# Fitting a nanobody to the helices and loops of a TetR family regulator

This site on a TetR family transcriptional regulator mixes greasy and charged chemistry. Its helices and loops present methionine, leucine, valine and aromatic side chains alongside acids, lysines and amides. A binder has to cover nonpolar surface without stranding polar groups that would otherwise bond to water.

All structures and binding outcomes here come from a model's predictions, not from measurement.

Target sequence: MGIKERRDVEKEEMKKKIMDAAIEVIEQEGYEKLSIRKIAAKIEYSPTTIYLYYKDKAEIITDMSDQLYNKVMGDVVAVLNKEAASPVDKQVHDSLCVFIKGLCSEPEMVKAVMHSGINVIFANDSIGKPTNPGIDMLDHLVSNGITQKVFKPGIENNSWMIVSASLGFVLSSFGSQLYLLDNFHKHVDDFVDILMGGIRQ

Starting nanobody: QWQLVESGGGLVQAGGSLRLSCTASGFTLSDYIMGWYRQTAGNEREWVAFIFPGGYTLYADSVKGRFTISRDNAKNTVYLQMNSLKPEDTAVYYCATTGRTRGSGSSWGQGTPVTVSS

Numbering runs sequentially along each chain, without an antibody scheme. Initially, binder I33 in CDR1 rests against target Y69, M73 and P133. In CDR2, binder F50, F52, Y56 and L58 together cover target V77, N81, P133, D136 and M137. In CDR3, binder R100 lies against target T62 and A123, and binder R102 forms a salt bridge with target D66.

## 1. T28L and T101L

Together, T28L and T101L are predicted to boost binding over the start. Neither threonine has a stable partner, whereas binder L28 in CDR1 meets target D8 and E12, and binder L101 grazes target D66. The nanobody repositions, and its backbone hydrogen bond to target N70 passes from binder D31 to I33. Neither change can be credited alone, and both carry forward.

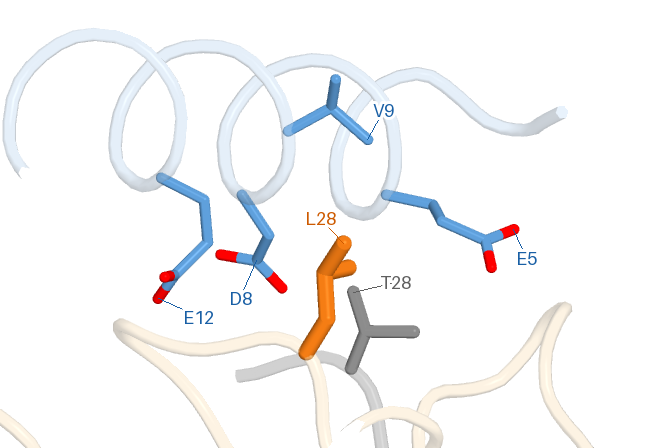
T28L beside target E5, D8, V9 and E12, with the old side chain gray, the new one orange and target residues blue. Here and below, any dashes link polar atoms that lie close in one sampled model; only those that persist from model to model count as bonds in the text.

## 2. L101R

With L101R, the modelled interaction gets weaker. Light contact with target D66 gives way to a positive charge near target K11 and K15, so repulsion is a likely cause. The binder keeps L101.

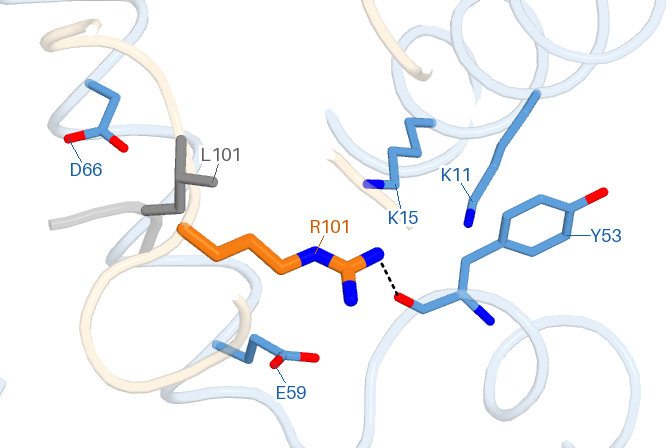
L101R with target K11, K15, E59 and D66.

## 3. G99A and S104M

The G99A and S104M mutant comes out behind in the prediction. In an altered pose, binder A99 brushes target D66, while binder M104 loses the serine's marginal contact with target E59. The added nonpolar bulk apparently finds little to cover, and both changes are dropped.

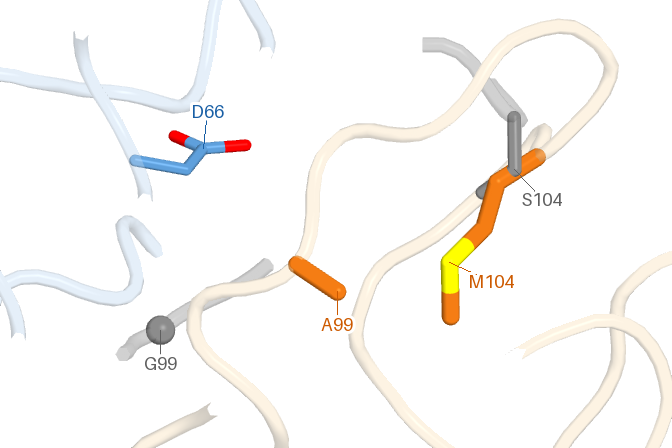
G99A and S104M with target D66, the old binder overlaid on the new pose.

## 4. G55L and R100W

The modelled interface improves with G55L and R100W. Binder R100 by now only skims target D66 and N124, but the tryptophan nestles among target Y69, L103, M114, V120 and L167. It also hydrogen bonds to the backbone of target V120 and, through its own backbone, to target D66.

An indole offers a broad nonpolar face and an NH donor, which seems to suit this pocket. Binder position 55 has no lasting contact before or after, though this pair alone cannot divide the credit. The mutant becomes the best design so far.

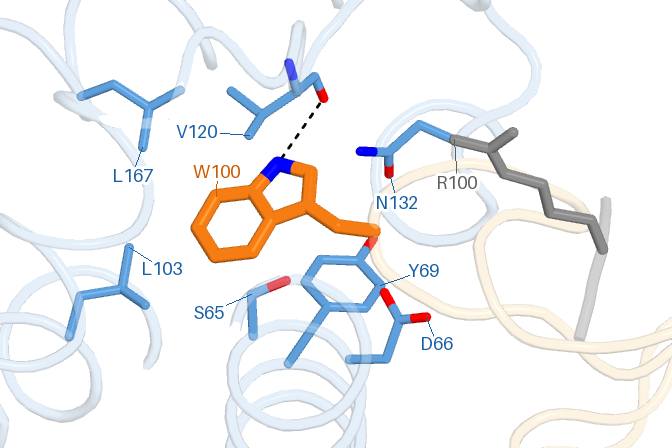
R100W among target D66, Y69, L103, V120 and L167, the old binder overlaid on the new pose.

## 5. F50N and G99M

F50N with G99M is predicted to diminish binding sharply. The model cannot place this mutant reliably, so its contacts are unknown. Asparagine removes a ring that covers target P133 and D136, and methionine may crowd the space where glycine approaches target D66, Y69, N70 and P133. Either could be responsible, and neither is kept.

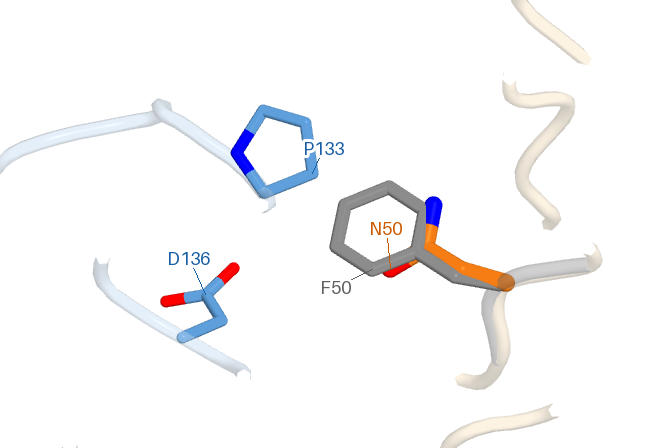
F50N overlaid on the earlier pose, with target P133 and D136.

## 6. Y56L and G105N

The modelled interface deteriorates greatly with Y56L and G105N. Binder Y56 spans target V77, L80 and M137, whereas leucine reaches target G74 and V77. As the nanobody moves, its F52 leaves target P133 and its L58 leaves target D136 and H140. Binder position 105 stays unengaged, which casts suspicion on the lost tyrosine without isolating it. Both changes are discarded.

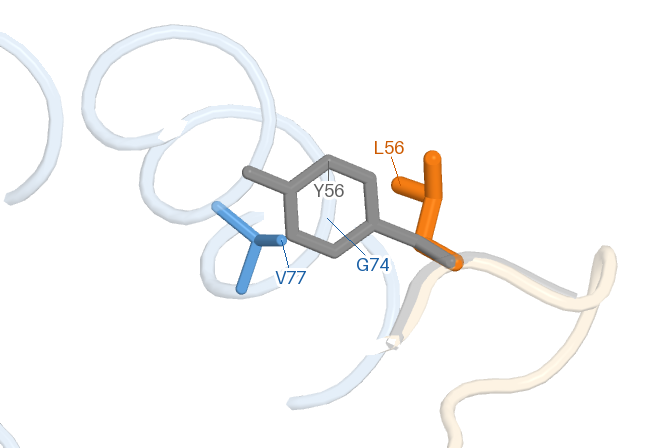
Y56L with target G74 and V77, the old binder overlaid on the new pose.

## 7. W100F

W100F comes out behind the best design so far in the prediction. Phenylalanine settles against target A123 and N132, giving up the tryptophan's hydrogen bonds and its reach to target L103 and L167. Gains elsewhere, including a hydrogen bond from binder N76 to target D8, do not compensate. An aromatic ring alone appears insufficient.

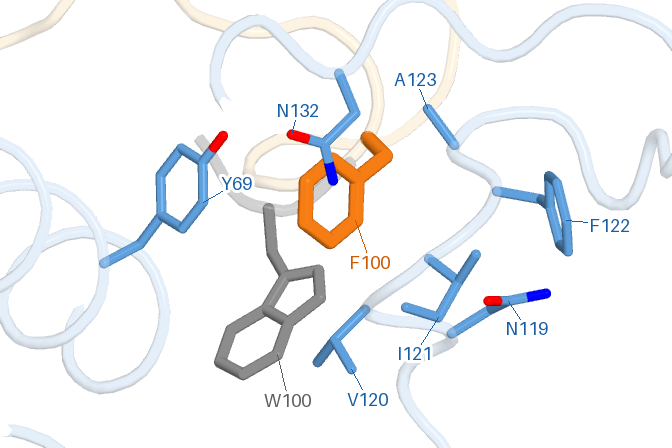
W100F with target Y69, V120, A123 and N132, the old binder overlaid on the new pose.

## 8. W100M

The modelled interaction gets much weaker with W100M. Methionine touches target Y69, V120 and N132, but misses target L103, M114 and L167 and loses the hydrogen bonds. A thin, flexible chain probably cannot fill the space that the indole occupies.

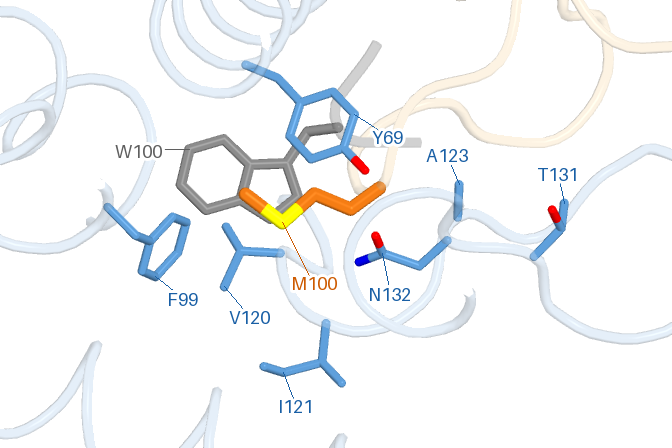
W100M with target Y69, F99, V120 and N132.

## 9. W100R

The reversion W100R is predicted to diminish binding greatly. Arginine hydrogen bonds to target S65 but abandons the nonpolar contacts, and the nanobody moves, parting its L101 from target I118. Because binder L55 remains, this mutant isolates position 100 and supports tryptophan as the source of the gain in mutant 4. Binder W100 stays.

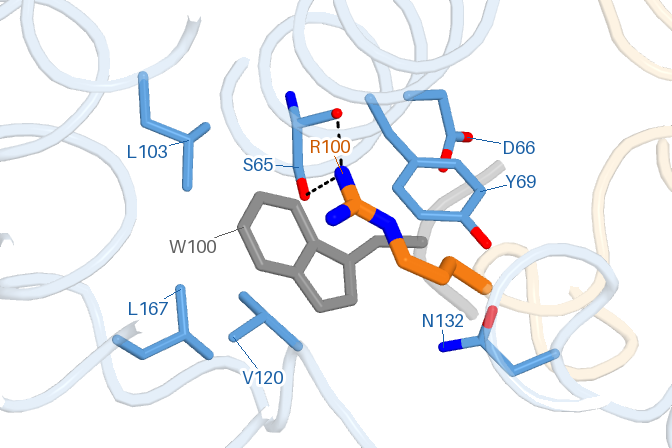
W100R with target S65, Y69, L103, V120 and L167.

## 10. S104E

S104E falls far behind in the prediction and is set aside. The serine lightly contacts target T62 and D66, while the mutant has no dependable placement. A longer, negative side chain near target D66 may be repelled, although no reliable structure confirms this.

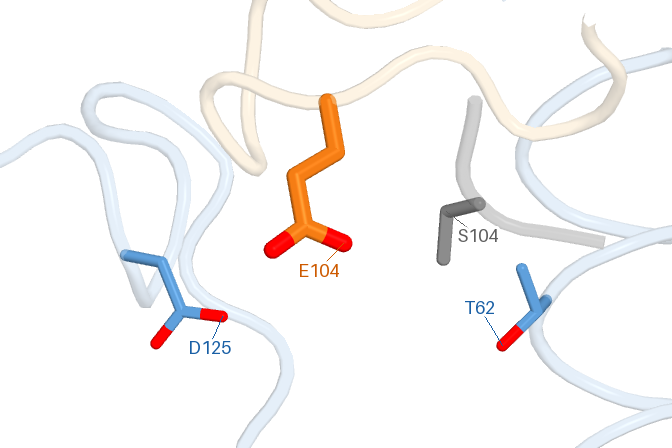
S104E overlaid on the earlier pose, with target T62 and D125.

## 11. W100M and L101G

With W100M and L101G, the modelled interface deteriorates severely, and no trustworthy arrangement emerges. The binder loses both its indole and the leucine that lies against target I118 and V120. W100M is already very costly alone, so the glycine's share is unclear. Neither change carries forward.

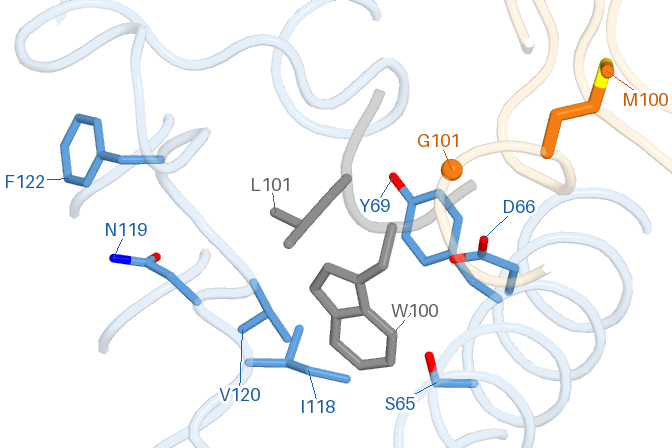
W100M and L101G overlaid on the earlier pose, with target D66, Y69, I118 and V120.

## 12. T98E

T98E makes the modelled interaction stronger and gives a new best design so far. Like threonine, glutamate rests on target P133 and bonds through its backbone to target N70, so its own contacts do not explain the gain.

The benefit may be indirect. Binder Y56 gains a hydrogen bond to target H140, and binder W100 gains one to the backbone of target S65. Meanwhile, binder P53 moves from target N70 to G74, and binder L101 leaves target I118.

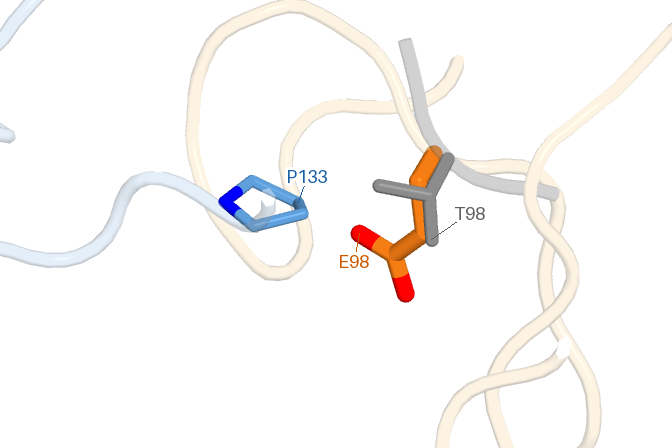
T98E beside target P133.

## 13. R102F

R102F is predicted to diminish binding. Binder R102 now forms a salt bridge with target D136 and lies along target T131, bonding backbone to backbone. Phenylalanine trades these for contact with target F122, and the recent hydrogen bonds to target H140 and S65 disappear. Nonpolar contact seems a poor substitute for this polar anchor, so arginine stays.

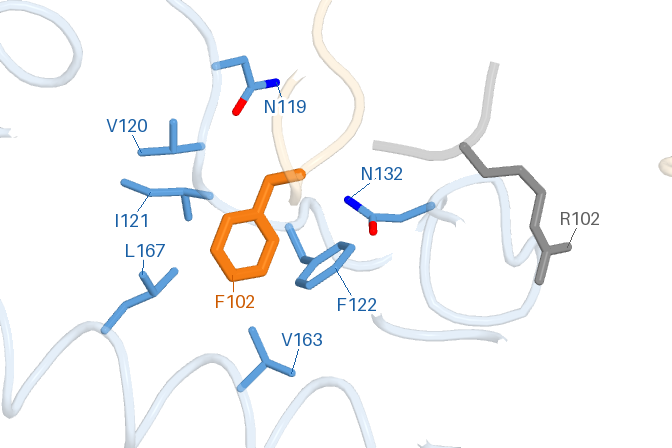
R102F with target V120, F122 and N132, the old binder overlaid on the new pose.

## 14. W100R and L101T

The modelled interaction gets far weaker with W100R and L101T, which restore starting residues. Arginine leaves the pocket, making just a backbone hydrogen bond to target D66. Where leucine covers target N119, V120 and A123, threonine only skirts target E59, T62 and D66 in a displaced pose. The result echoes mutant 9 but cannot reveal the separate cost of L101T. Both are dropped.

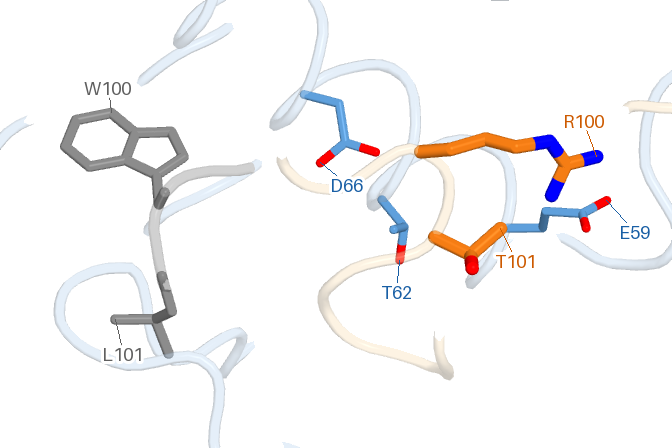
W100R and L101T with target E59, T62 and D66, the old binder overlaid on the new pose.

## 15. E98D and R102N

E98D with R102N comes out far behind in the prediction, with no credible bound geometry. Aspartate keeps the charge but shortens the side chain beside target P133, and neutral asparagine cannot form the salt bridge to target D136. Either loss may matter, and the binder retains E98 and R102.

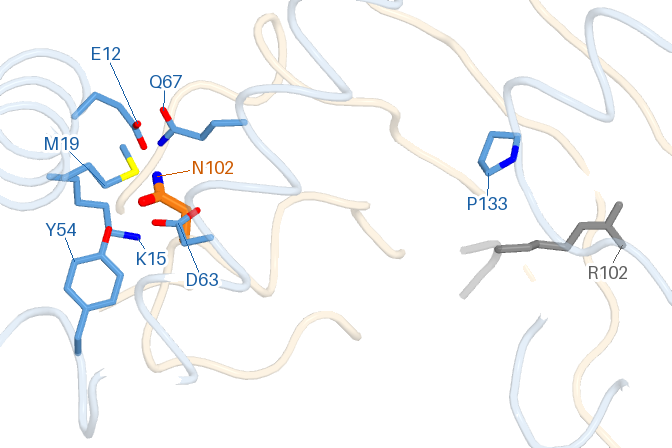
R102N overlaid on the earlier pose, with target D63, Q67 and P133.

## 16. Y56R

Y56R makes the modelled interface deteriorate markedly, leaving the nanobody's position uncertain. Tyrosine covers target V77, L80 and M137 and hydrogen bonds to target H140. A flexible, charged arginine probably suits that largely nonpolar patch poorly. This single change supports the suspicion from mutant 6, and tyrosine stays.

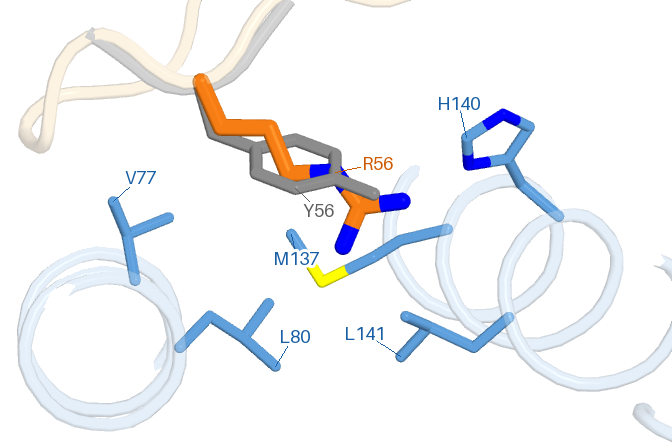
Y56R overlaid on the earlier pose, with target V77, L80, M137 and H140.

## 17. F27I and W100H

F27I and W100H together weaken the modelled interaction. Binder position 27 stays peripheral, grazing target E12 before and target D8 and E12 after. Histidine finds no stable partner, and in the rearranged complex binder L101 leaves target N119 and V120. The smaller, more polar ring is the likelier cause, though it is not tested alone. Neither change is kept.

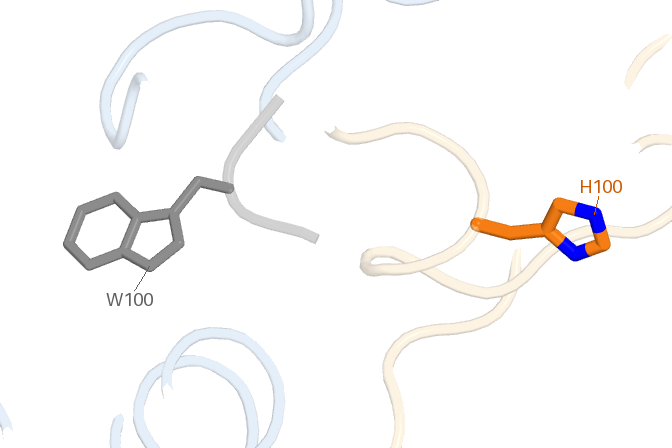
W100H, the old binder overlaid on the new pose, with no target residue near enough to draw.

## What this target wants from a binder

The overall best is mutant 12, carrying T28L, G55L, T98E, R100W and T101L. It comes out far ahead of the start in the prediction, with a confidently modelled interface.

Final nanobody: QWQLVESGGGLVQAGGSLRLSCTASGFLLSDYIMGWYRQTAGNEREWVAFIFPGLYTLYADSVKGRFTISRDNAKNTVYLQMNSLKPEDTAVYYCATEGWLRGSGSSWGQGTPVTVSS

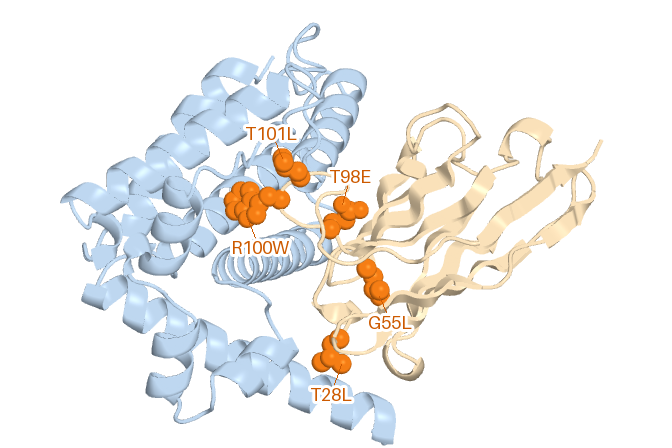
The final complex, with the target pale blue, the binder pale orange and side chains that differ from the start as orange spheres.

Above all, the predictions favor tryptophan at binder position 100, reaching target Y69, L103, V120 and L167 while hydrogen bonding to the target backbone. Phenylalanine, methionine and arginine each fall short. Around it, they favor binder E98, a nonpolar L101 against the target loop, and a positive R102 paired with target D136.

In CDR2, they favor binder Y56, whose ring and hydroxyl suit a greasy patch edged by target H140. Binder F50, F52 and L58, with I33 in CDR1, extend the nonpolar contact, although none is changed alone. Binder L28 and L55 are inherited from paired changes and have no demonstrated value of their own.

The predictions argue against shrinking the binder's aromatic anchors at 56 and 100, giving up the salt bridge at 102, or placing arginine at 56 or 101 or glutamate at 104.